# Shaping a nanobody against a DUF3240 protein

The target is a DUF3240 domain-containing protein from a Spirochaetaceae bacterium. Its binding site combines a charged helix with loops bearing aromatic side chains.

Target sequence: MDVTRTEIIANRALEEDIIERLREHGVPPLYTKVPAVHGAGSSGERHGDHVWPEENVLFLFYTDGAVARTIVDVVRSIKRQYPDTGVKLYQYQVDAIVL

Starting nanobody: QVQLVESGGGLVQAGGSLRLSCAASGRTVRIYAMGWFRQAQGKEREFVATIYRSDGTTYYTNSVKGRFTISRDDATNTVYLQMNSLKPEDTAIYYCAAKVLSPRTENSPANIKVYWGQGTQVTVSS

Predicted starting complex, target first:
């Protein structure tokens, strides 16, 4: 069976929208989530000293190609709705090893 | 629009405990994180603790770790701060805060907004 790994790196503000919309589009809730993901890259502006720590979340999906395409379409729609909130998506093929 | 109402502040002796509550209302938008900040007289407001709605993950500033516990009740949309082993240095106004992702409208872009409560005074006497 062909397996696609989909990685979504998103601001935690989008976390629940991603899960809910994927569920609504029939994507099985079989993923691994890694909270507390921090990247170097962009320094957001601080306003005063009251800084709420910024945090990303990483989702890992292992699915067939059809489900993987559905995930892409859902994340694209989220990105269009929230264009200034960070989300990135990467995909590649993997071998599922039967143990 | 989100309104936040804190309660539970007061005067306590060093070593004592207090429990702060913050009730959020105005459920037209999703609150994805809630937290507590504090501001001592003559100082800038500082982060104390946060809790994320999705999985209950918590974070604390170093000076309160092991003494303060943030928790929430999703049914009532209320967040709590249990403050144990209080020190005079914990004296401050404590503010509840909520992070919201507001969707795009015709008149504004989608963005992350932070709503603040009015604050509640905590005074720790030696």
């Amino acid at each position: 069976m062909d397996v696609t790994r989909t990685e979504i790196i998103a601001n935690r503000a989008l976390e629940e929208d991603i899960i809910e919309r994927l569920r609504e589009h029939g994507v099985p809730p079989l993923y691994t989530k890694v909270p507390a993901v921090h990247g170097a890259g962009s320094s957001g502006e601080r306003h005063g000293d009251h800084v709420w720590p910024e945090e990303n979340v990483l989702f890992l999906f292992y699915t067939d190609g059809a489900v993987a395409r559905t995930i892409v379409d859902v994340v694209r729609s989220i990105k269009r709705q929230y264009p200034d909130t960070g989300v990135k998506l990467y995909q590649y093929q993997v071998d599922a090893i039967v143990l | 629009q989100v309104q936040l109402v804190e309660s539970g502040g007061g005067l306590v002796q060093a070593g004592g405990s207090l429990r702060l509550s913050c009730a959020a209302s105005g459920r037209t938008v999703r609150i994805y994180a809630m937290g507590w900040f504090r501001q001592a007289q003559g100082k800038e407001r500082e982060f104390v603790a946060t809790i994320y709605r999705s999985d209950g993950t918590t974070y604390y500033t170093n000076s309160v770790k092991g003494r303060f516990t943030i928790s929430r009740d999703d049914a009532t949309n209320t967040v709590y701060l249990q403050m144990n082993s209080l020190k005079p240095e914990d004296t401050a106004i404590y503010y509840c805060a909520a992070k919201v992702l507001s969707p795009r409208t015709e008149n504004s872009p989608a963005n992350i907004k932070v709503y603040w409560g009015q604050g509640t005074q905590v005074t720790v006497s030696s």

Numbering runs sequentially along each chain, without an antibody scheme. Target residues are always marked "target"; all others belong to the nanobody. Initially, the binding loops CDR1 and CDR2 meet the helix at target R12–D17, the framework helps surround target W52, and CDR3 reaches target A13, W52 and Y82.

All structures and outcomes here are computed predictions, untested by experiment. Each trial is compared with the current lead, beginning with the starting nanobody.

## Trial 1: R30→A, G35→L, T57→Q, Y59→D

Problem: What follows from these CDR1 and CDR2 mutations?

Solution: The set is predicted to be harmful and is dropped. In the lead, R30 forms salt bridges with target E16 and D17, and Y59 hydrogen-bonds to target E55. No reliable pose emerges, but alanine cannot form salt bridges, and aspartate may repel target E55.

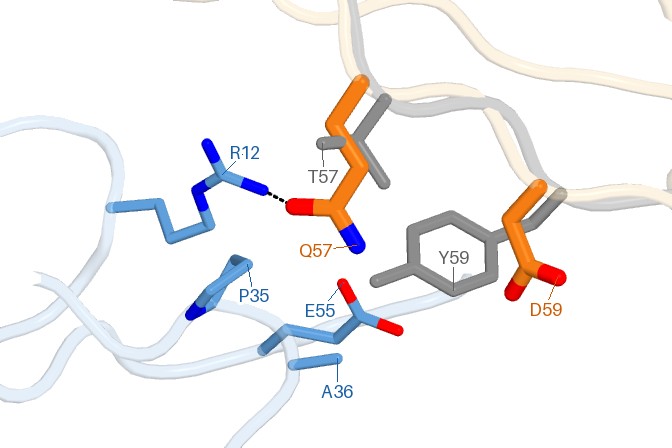
Y59→D and T57→Q near target R12, P35 and E55, with old side chains gray, new ones orange and target residues blue. In every panel, a dashed line is a polar contact in that particular model; the text follows the consensus of the predictions, so the two can differ.

## Trial 2: R53→H, K99→M

Problem: What does replacing two positive side chains do?

Solution: The variant is a poorer predicted binder and is discarded. R53 pairs with target E16 in the lead, while K99 rests against target W52. Mostly neutral histidine may weaken that pairing, although the new placement is uncertain.

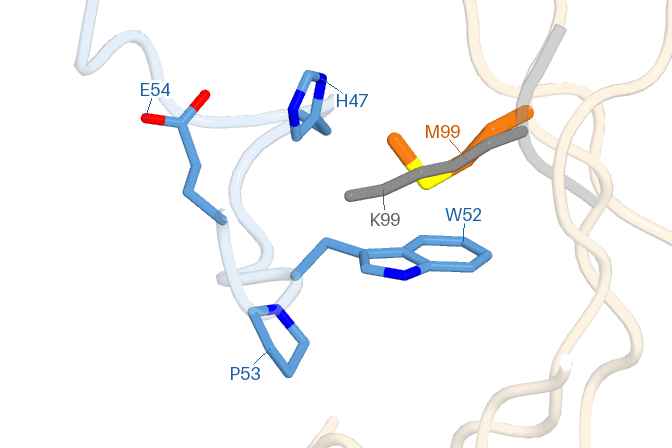
K99→M beside target W52, P53 and E54.

## Trial 3: Y32→H, S54→N

Problem: How do these helix-facing mutations fare?

Solution: They are computed to be unfavorable, so the lead stands. H32 still touches target R12 and A13. N54 keeps the hydrogen bond to target E15 but loses those to target R12 and E16, suggesting that compact serine fits better. Y52 also loses contact with target E55.

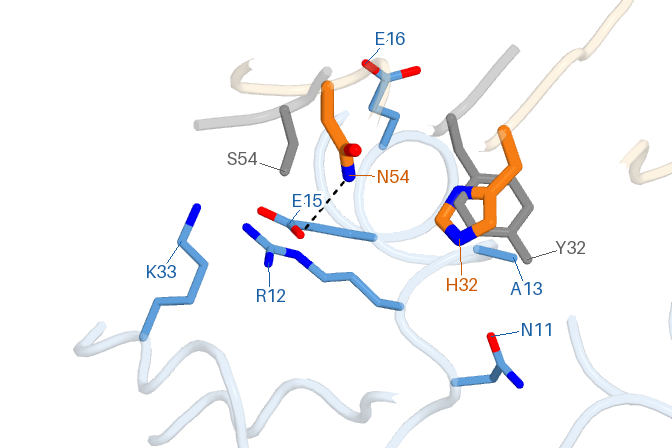
S54→N and Y32→H beside target R12, A13, E15 and E16.

## Trial 4: Y32→T, Y52→V, D55→F, L101→S

Problem: What happens when three side chains shrink and an acid becomes aromatic?

Solution: The combination is predicted to be very harmful and is rejected. Phenylalanine cannot reproduce D55's salt bridges to target R12 and K33. The smaller residues probably also sacrifice packing around target R12, A13 and Y82, though no dependable pose confirms this.

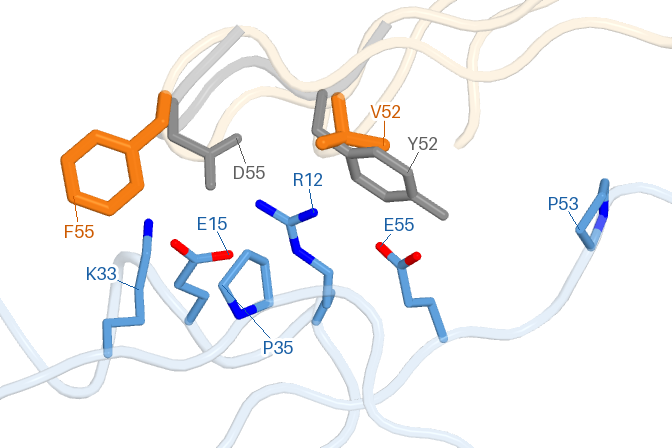
D55→F and Y52→V near target R12, K33 and E55, with the variant overlaid on the lead's pose.

## Trial 5: K99→R, V100→T, T105→D, S108→T

Problem: How does the design respond to these CDR3 mutations?

Solution: They are predicted to be harmless, but bring no gain and are not kept. R99 stays against target W52 and adds a salt bridge to target E54; the other three make no lasting target contact. New hydrogen bonds elsewhere may be offset by contacts that Y32 and S54 lose along the target helix.

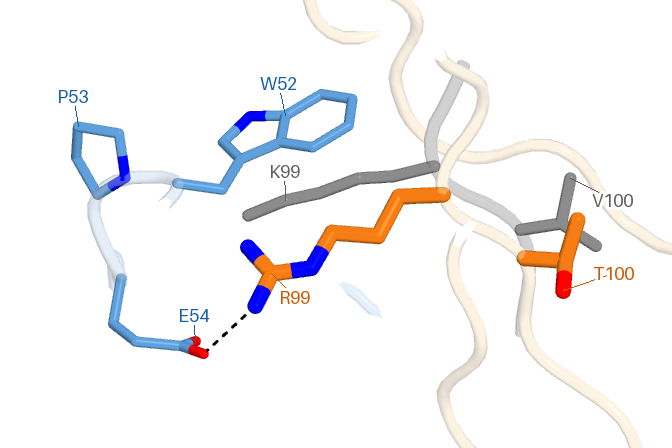
K99→R and V100→T with target W52, P53 and E54.

## Trial 6: Y52→F, Y59→L

Problem: Do these two CDR2 hydroxyl groups matter?

Solution: The pair is computed to be neutral, leaving the lead unchanged. F52 preserves packing against target R12 and E55. L59 gives up the hydrogen bond to target E55 but lies against target P53 and E55. Neither hydroxyl appears essential.

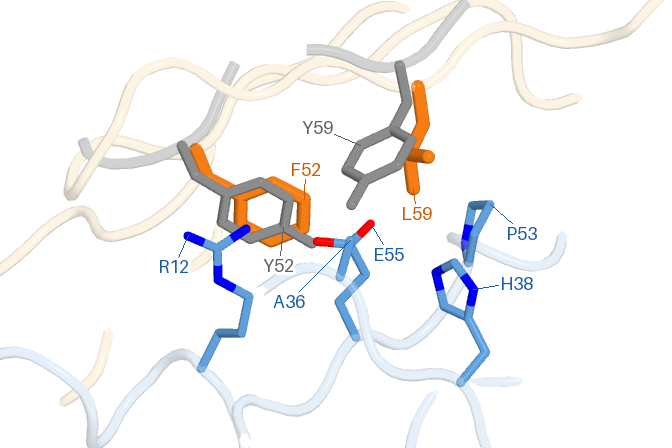
Y52→F and Y59→L beside target R12, P53 and E55.

## Trial 7: Y52→F, S54→D

Problem: What if F52 comes with an acid at position 54?

Solution: This is a poorer predicted binder and is set aside. D54 trades serine's hydrogen bonds for a salt bridge to target R12, but sits near the negative target E15. D55 loses its bridge to target K33, and F52 leaves target E55. Since F52 is tolerated in trial 6, aspartate is the likelier cause.

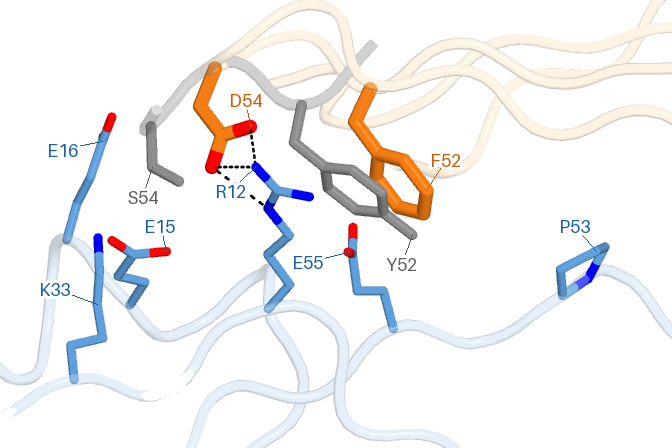
S54→D and Y52→F near target R12, E15, K33 and E55.

## Trial 8: K99→R, L101→I

Problem: What do two conservative CDR3 mutations change?

Solution: The variant is a comparable predicted binder and is not adopted. I101 covers target A13, L14 and Y82, as leucine does. R99 adds bonds to target E54 and the backbone of target P53, perhaps balanced by Y32 leaving target R12 and Y52 leaving target E55.

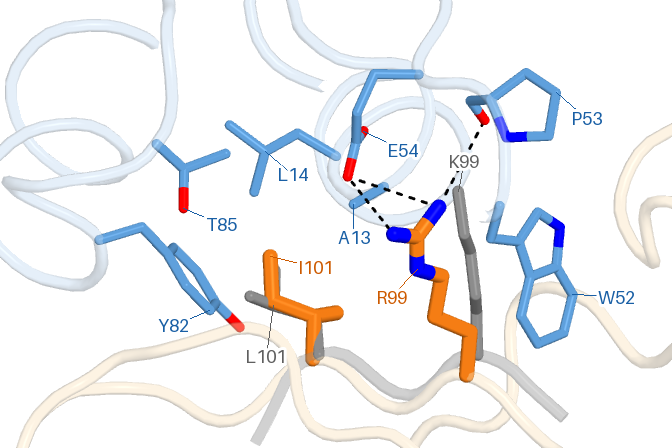
L101→I and K99→R with target A13, W52, E54 and Y82.

## Trial 9: Y32→A, Y52→K, Y59→F, I112→M

Problem: What comes of replacing three tyrosines and an isoleucine?

Solution: The set is computed to be strongly unfavorable and is dropped. The model cannot place it reliably. Plausibly, A32 is too small to cover target R12 and A13, while K52 replaces a ring with positive charge beside target R12.

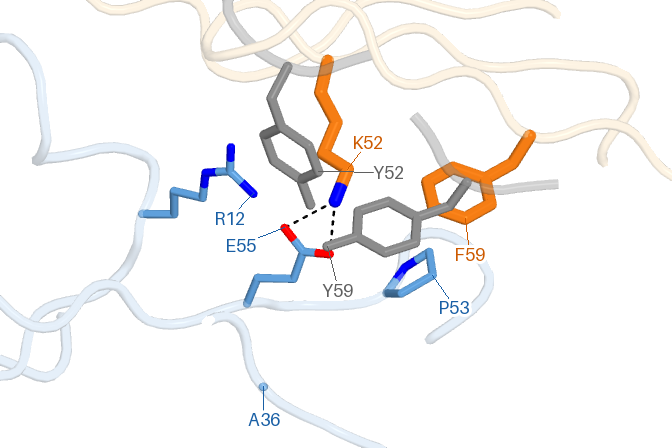
Y52→K and Y59→F near target R12, P53 and E55.

## Trial 10: Y32→F, Y52→M, L101→I, I112→F

Problem: Are these packing residues interchangeable with other nonpolar ones?

Solution: Together, the mutations are predicted to be harmful, and the lead stays. F32 loses target R12, M52 loses target E55, and I101 loses target L14. Both I101 and F112 gain contact with target T85, apparently without making up the difference.

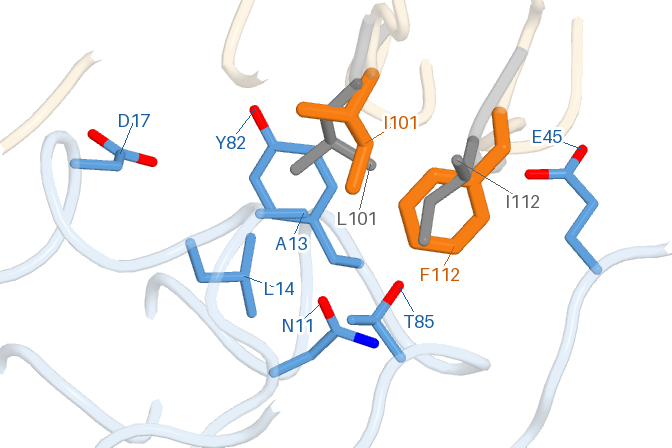
L101→I and I112→F beside target A13, L14, Y82 and T85.

## Trial 11: R30→H, T57→K, Y59→S, K99→W

Problem: How does redistributing charge and bulk across the loops work out?

Solution: The result is a much poorer predicted binder and is discarded. With its pose unresolved, explanations are tentative: H30 probably forfeits the salt bridges to target E16 and D17, K57 may repel target R12, and W99 may crowd target W52.

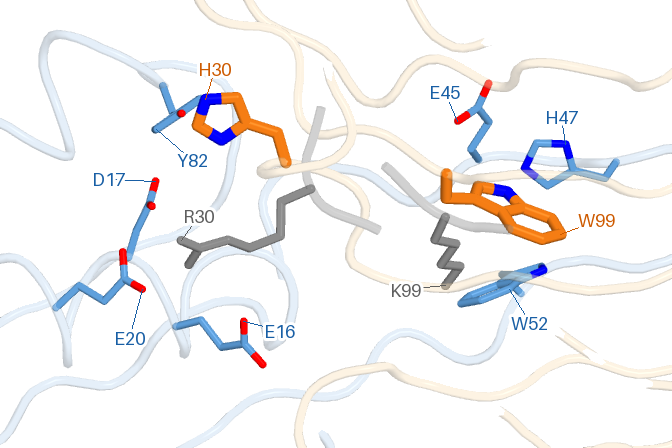
K99→W and R30→H with target E16, D17 and W52.

## Trial 12: Y32→F, Y52→L

Problem: What happens when only these two tyrosines become nonpolar?

Solution: The pair is computed to be unfavorable and is not retained. F32 keeps target A13 but loses target R12, while L52 keeps target R12 but loses target E55. This echoes trial 10 and suggests that the tyrosines span their neighbors better.

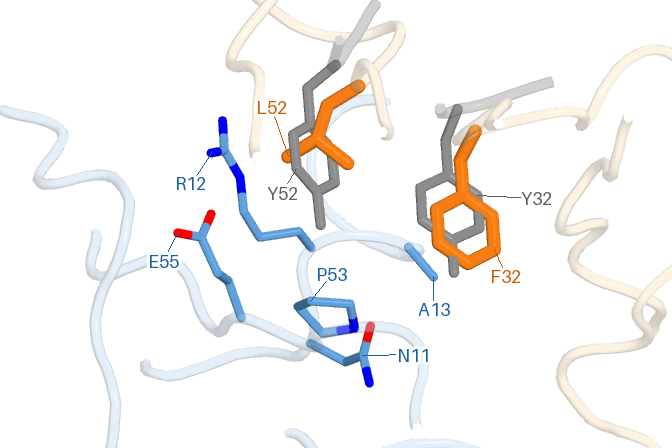
Y52→L and Y32→F beside target R12, A13 and E55.

## Trial 13: V29→S, A98→G, K99→R, S102→H

Problem: How does R99 fare alongside three mutations with little target contact?

Solution: The combination is predicted to be helpful and becomes the current lead. R99 again adds a salt bridge to target E54, while S29, G98 and H102 make little or no contact. R30 gains a hydrogen bond to target Y82, and T57 one to target R12. Y59 shifts from target E55 to target P53, and I112 leaves target A13. Earlier R99 variants are neutral, so arginine alone cannot take the credit; its companions may adjust loop shape.

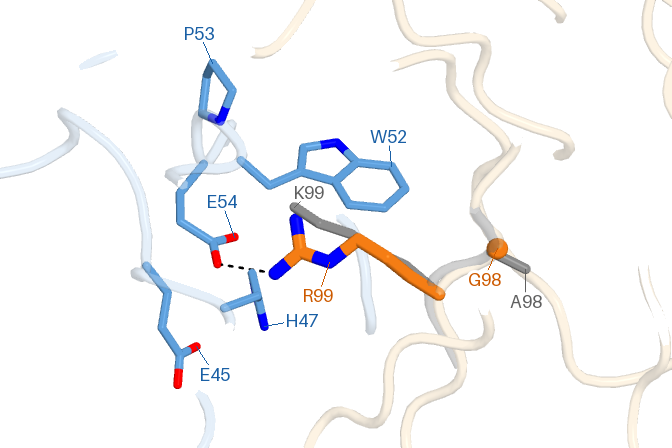
K99→R and A98→G near target W52, P53 and E54.

## Trial 14: R30→S, Y32→I, Y52→L, T57→S

Problem: What do smaller side chains in CDR1 and CDR2 do?

Solution: They are computed to be highly unfavorable and are rejected. S30 loses the bonds to target D17 and Y82, and S57 loses target R12 and P35. I32 and L52 merely graze the surface, and the unchanged S54 loses hydrogen bonds too, suggesting a looser hold on the whole helix.

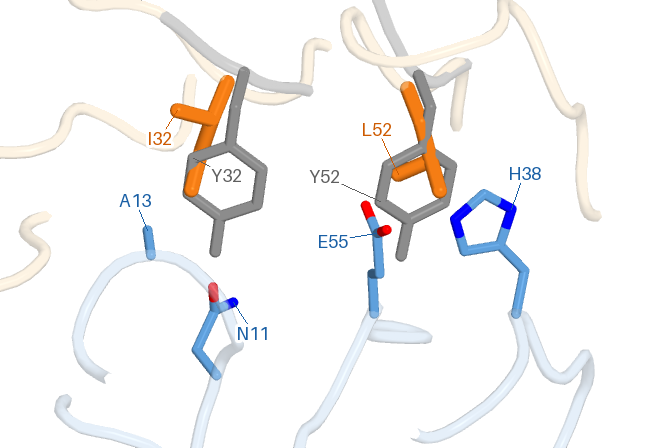
Y52→L and Y32→I near target N11, A13 and E55, with the lead overlaid on the new pose.

## Trial 15: Y32→L, Y52→W, R99→K, L101→F

Problem: What follows from rearranging aromatic bulk and restoring lysine?

Solution: This is a far poorer predicted binder and is dropped. No trustworthy pose is available. K99 probably gives up the bridge to target E54, L32 removes a ring beside target R12, and the larger W52 and F101 may overfill their spaces.

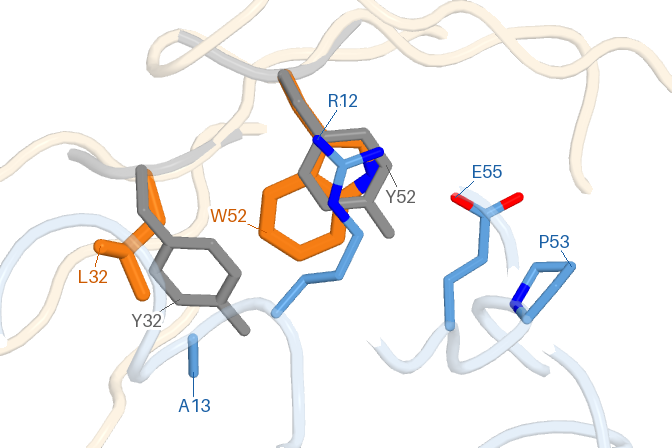
Y52→W and Y32→L near target R12, A13 and E55, with the variant superimposed on the lead's pose.

## Trial 16: Y52→K, R104→K

Problem: How does lysine suit these CDR2 and CDR3 positions?

Solution: The pair is predicted to be very harmful, so the lead remains. In the lead, R104 bonds to the backbone of target R80 and touches target P83, while Y52 lies against target R12 and E55. As in trial 9, a K52 variant lacks a convincing pose. Repulsion from target R12 is plausible, but K104 may contribute.

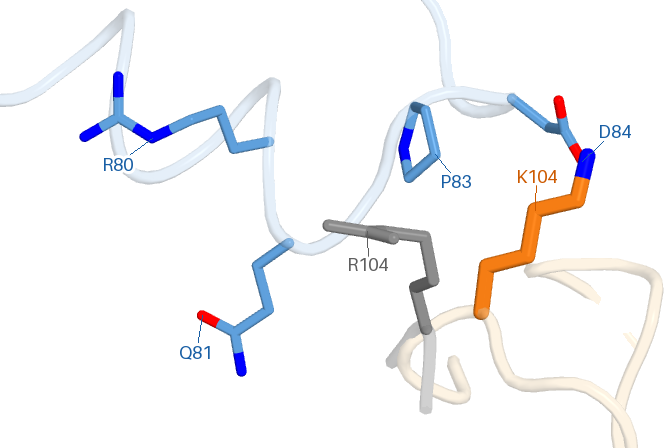
R104→K beside target R80, Q81 and P83.

## Trial 17: G56→S, L101→V

Problem: What results from adding one small side chain and shortening another?

Solution: The mutations are computed to be favorable, and both enter the current lead. V101 keeps target A13 and Y82 while releasing target L14; position 56 still has no persistent contact. I112 regains target A13 and R104 meets target Q81, although S54 loses packing against target E15. Valine may let CDR3 settle closer, but neither mutation is tested alone.

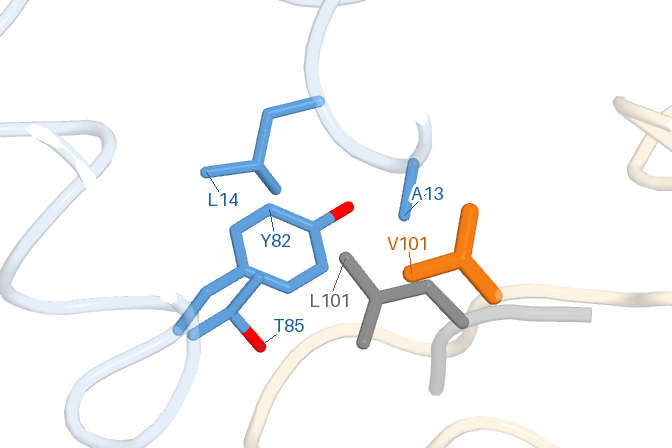
L101→V with target A13, L14 and Y82.

## Trial 18: D55→Q, R99→N

Problem: Can neutral amides stand in for these charged residues?

Solution: The exchange is computed to be strongly unfavorable and is discarded. Q55 loses the salt bridges to target R12 and K33. N99 still touches target W52 but loses target E54, and S54 loses contacts with target E16. Despite new contacts elsewhere, charge pairing appears important at one or both positions.

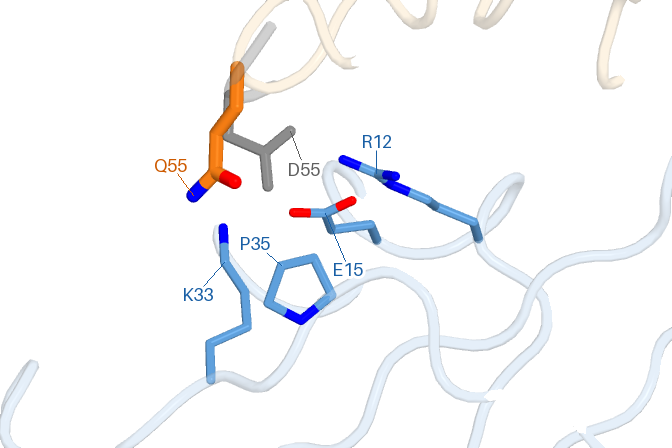
D55→Q near target R12, E15 and K33.

## Trial 19: Y59→N, N111→E

Problem: What is the effect of removing a CDR2 ring and adding a CDR3 acid?

Solution: The variant is a better predicted binder and becomes the current lead. Where Y59 rests against target P53, N59 only brushes target P53 and E55. Position 111 has no stable contact before or after, and P103 gains packing against target Q81. These contacts do not clearly explain the gain.

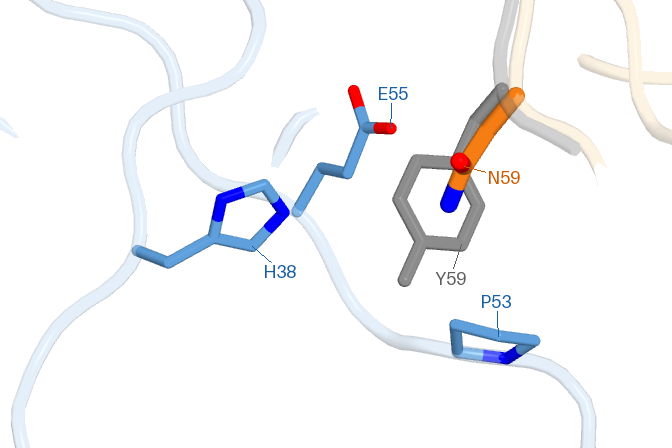
Y59→N near target H38, P53 and E55.

## The resulting design

The best design overall comes from trial 19 and is a far better predicted binder than the start, with a confidently modelled interface. It carries V29→S, G56→S, Y59→N, A98→G, K99→R, L101→V, S102→H and N111→E.

Final sequence: QVQLVESGGGLVQAGGSLRLSCAASGRTSRIYAMGWFRQAQGKEREFVATIYRSDSTTNYTNSVKGRFTISRDDATNTVYLQMNSLKPEDTAIYYCAGRVVHPRTENSPAEIKVYWGQGTQVTVSS

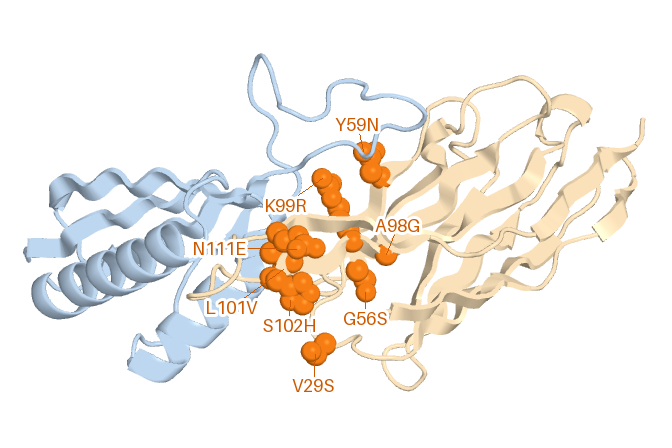
The final complex, with the target pale blue, the nanobody pale orange and side chains that differ from the start as orange spheres.

## What this target wants

Around the target helix, the predictions favor complementary charges: R30 for target D17, R53 for target E16, and D55 for target R12 and K33. Small hydroxyl-bearing residues at 54 and 57 supply hydrogen bonds, while tyrosine at 32 and tyrosine or phenylalanine at 52 provide packing.

At the target loops, the favored design surrounds target W52 with F37, T50, A97, V114 and R99, which also reaches target E54. A modest aliphatic residue at 101 covers target A13 and Y82, and R104 bonds to the backbone of target R80 and Q81. Position 59 needs no ring.

The predictions disfavor removing the salt-bridging charges, placing an acid at 54, or putting lysine or an aliphatic residue at 52. Variants with bulky aromatics at 99 or 101, or tryptophan at 52, also fare badly. Because every trial combines mutations, these single-position preferences remain inferences.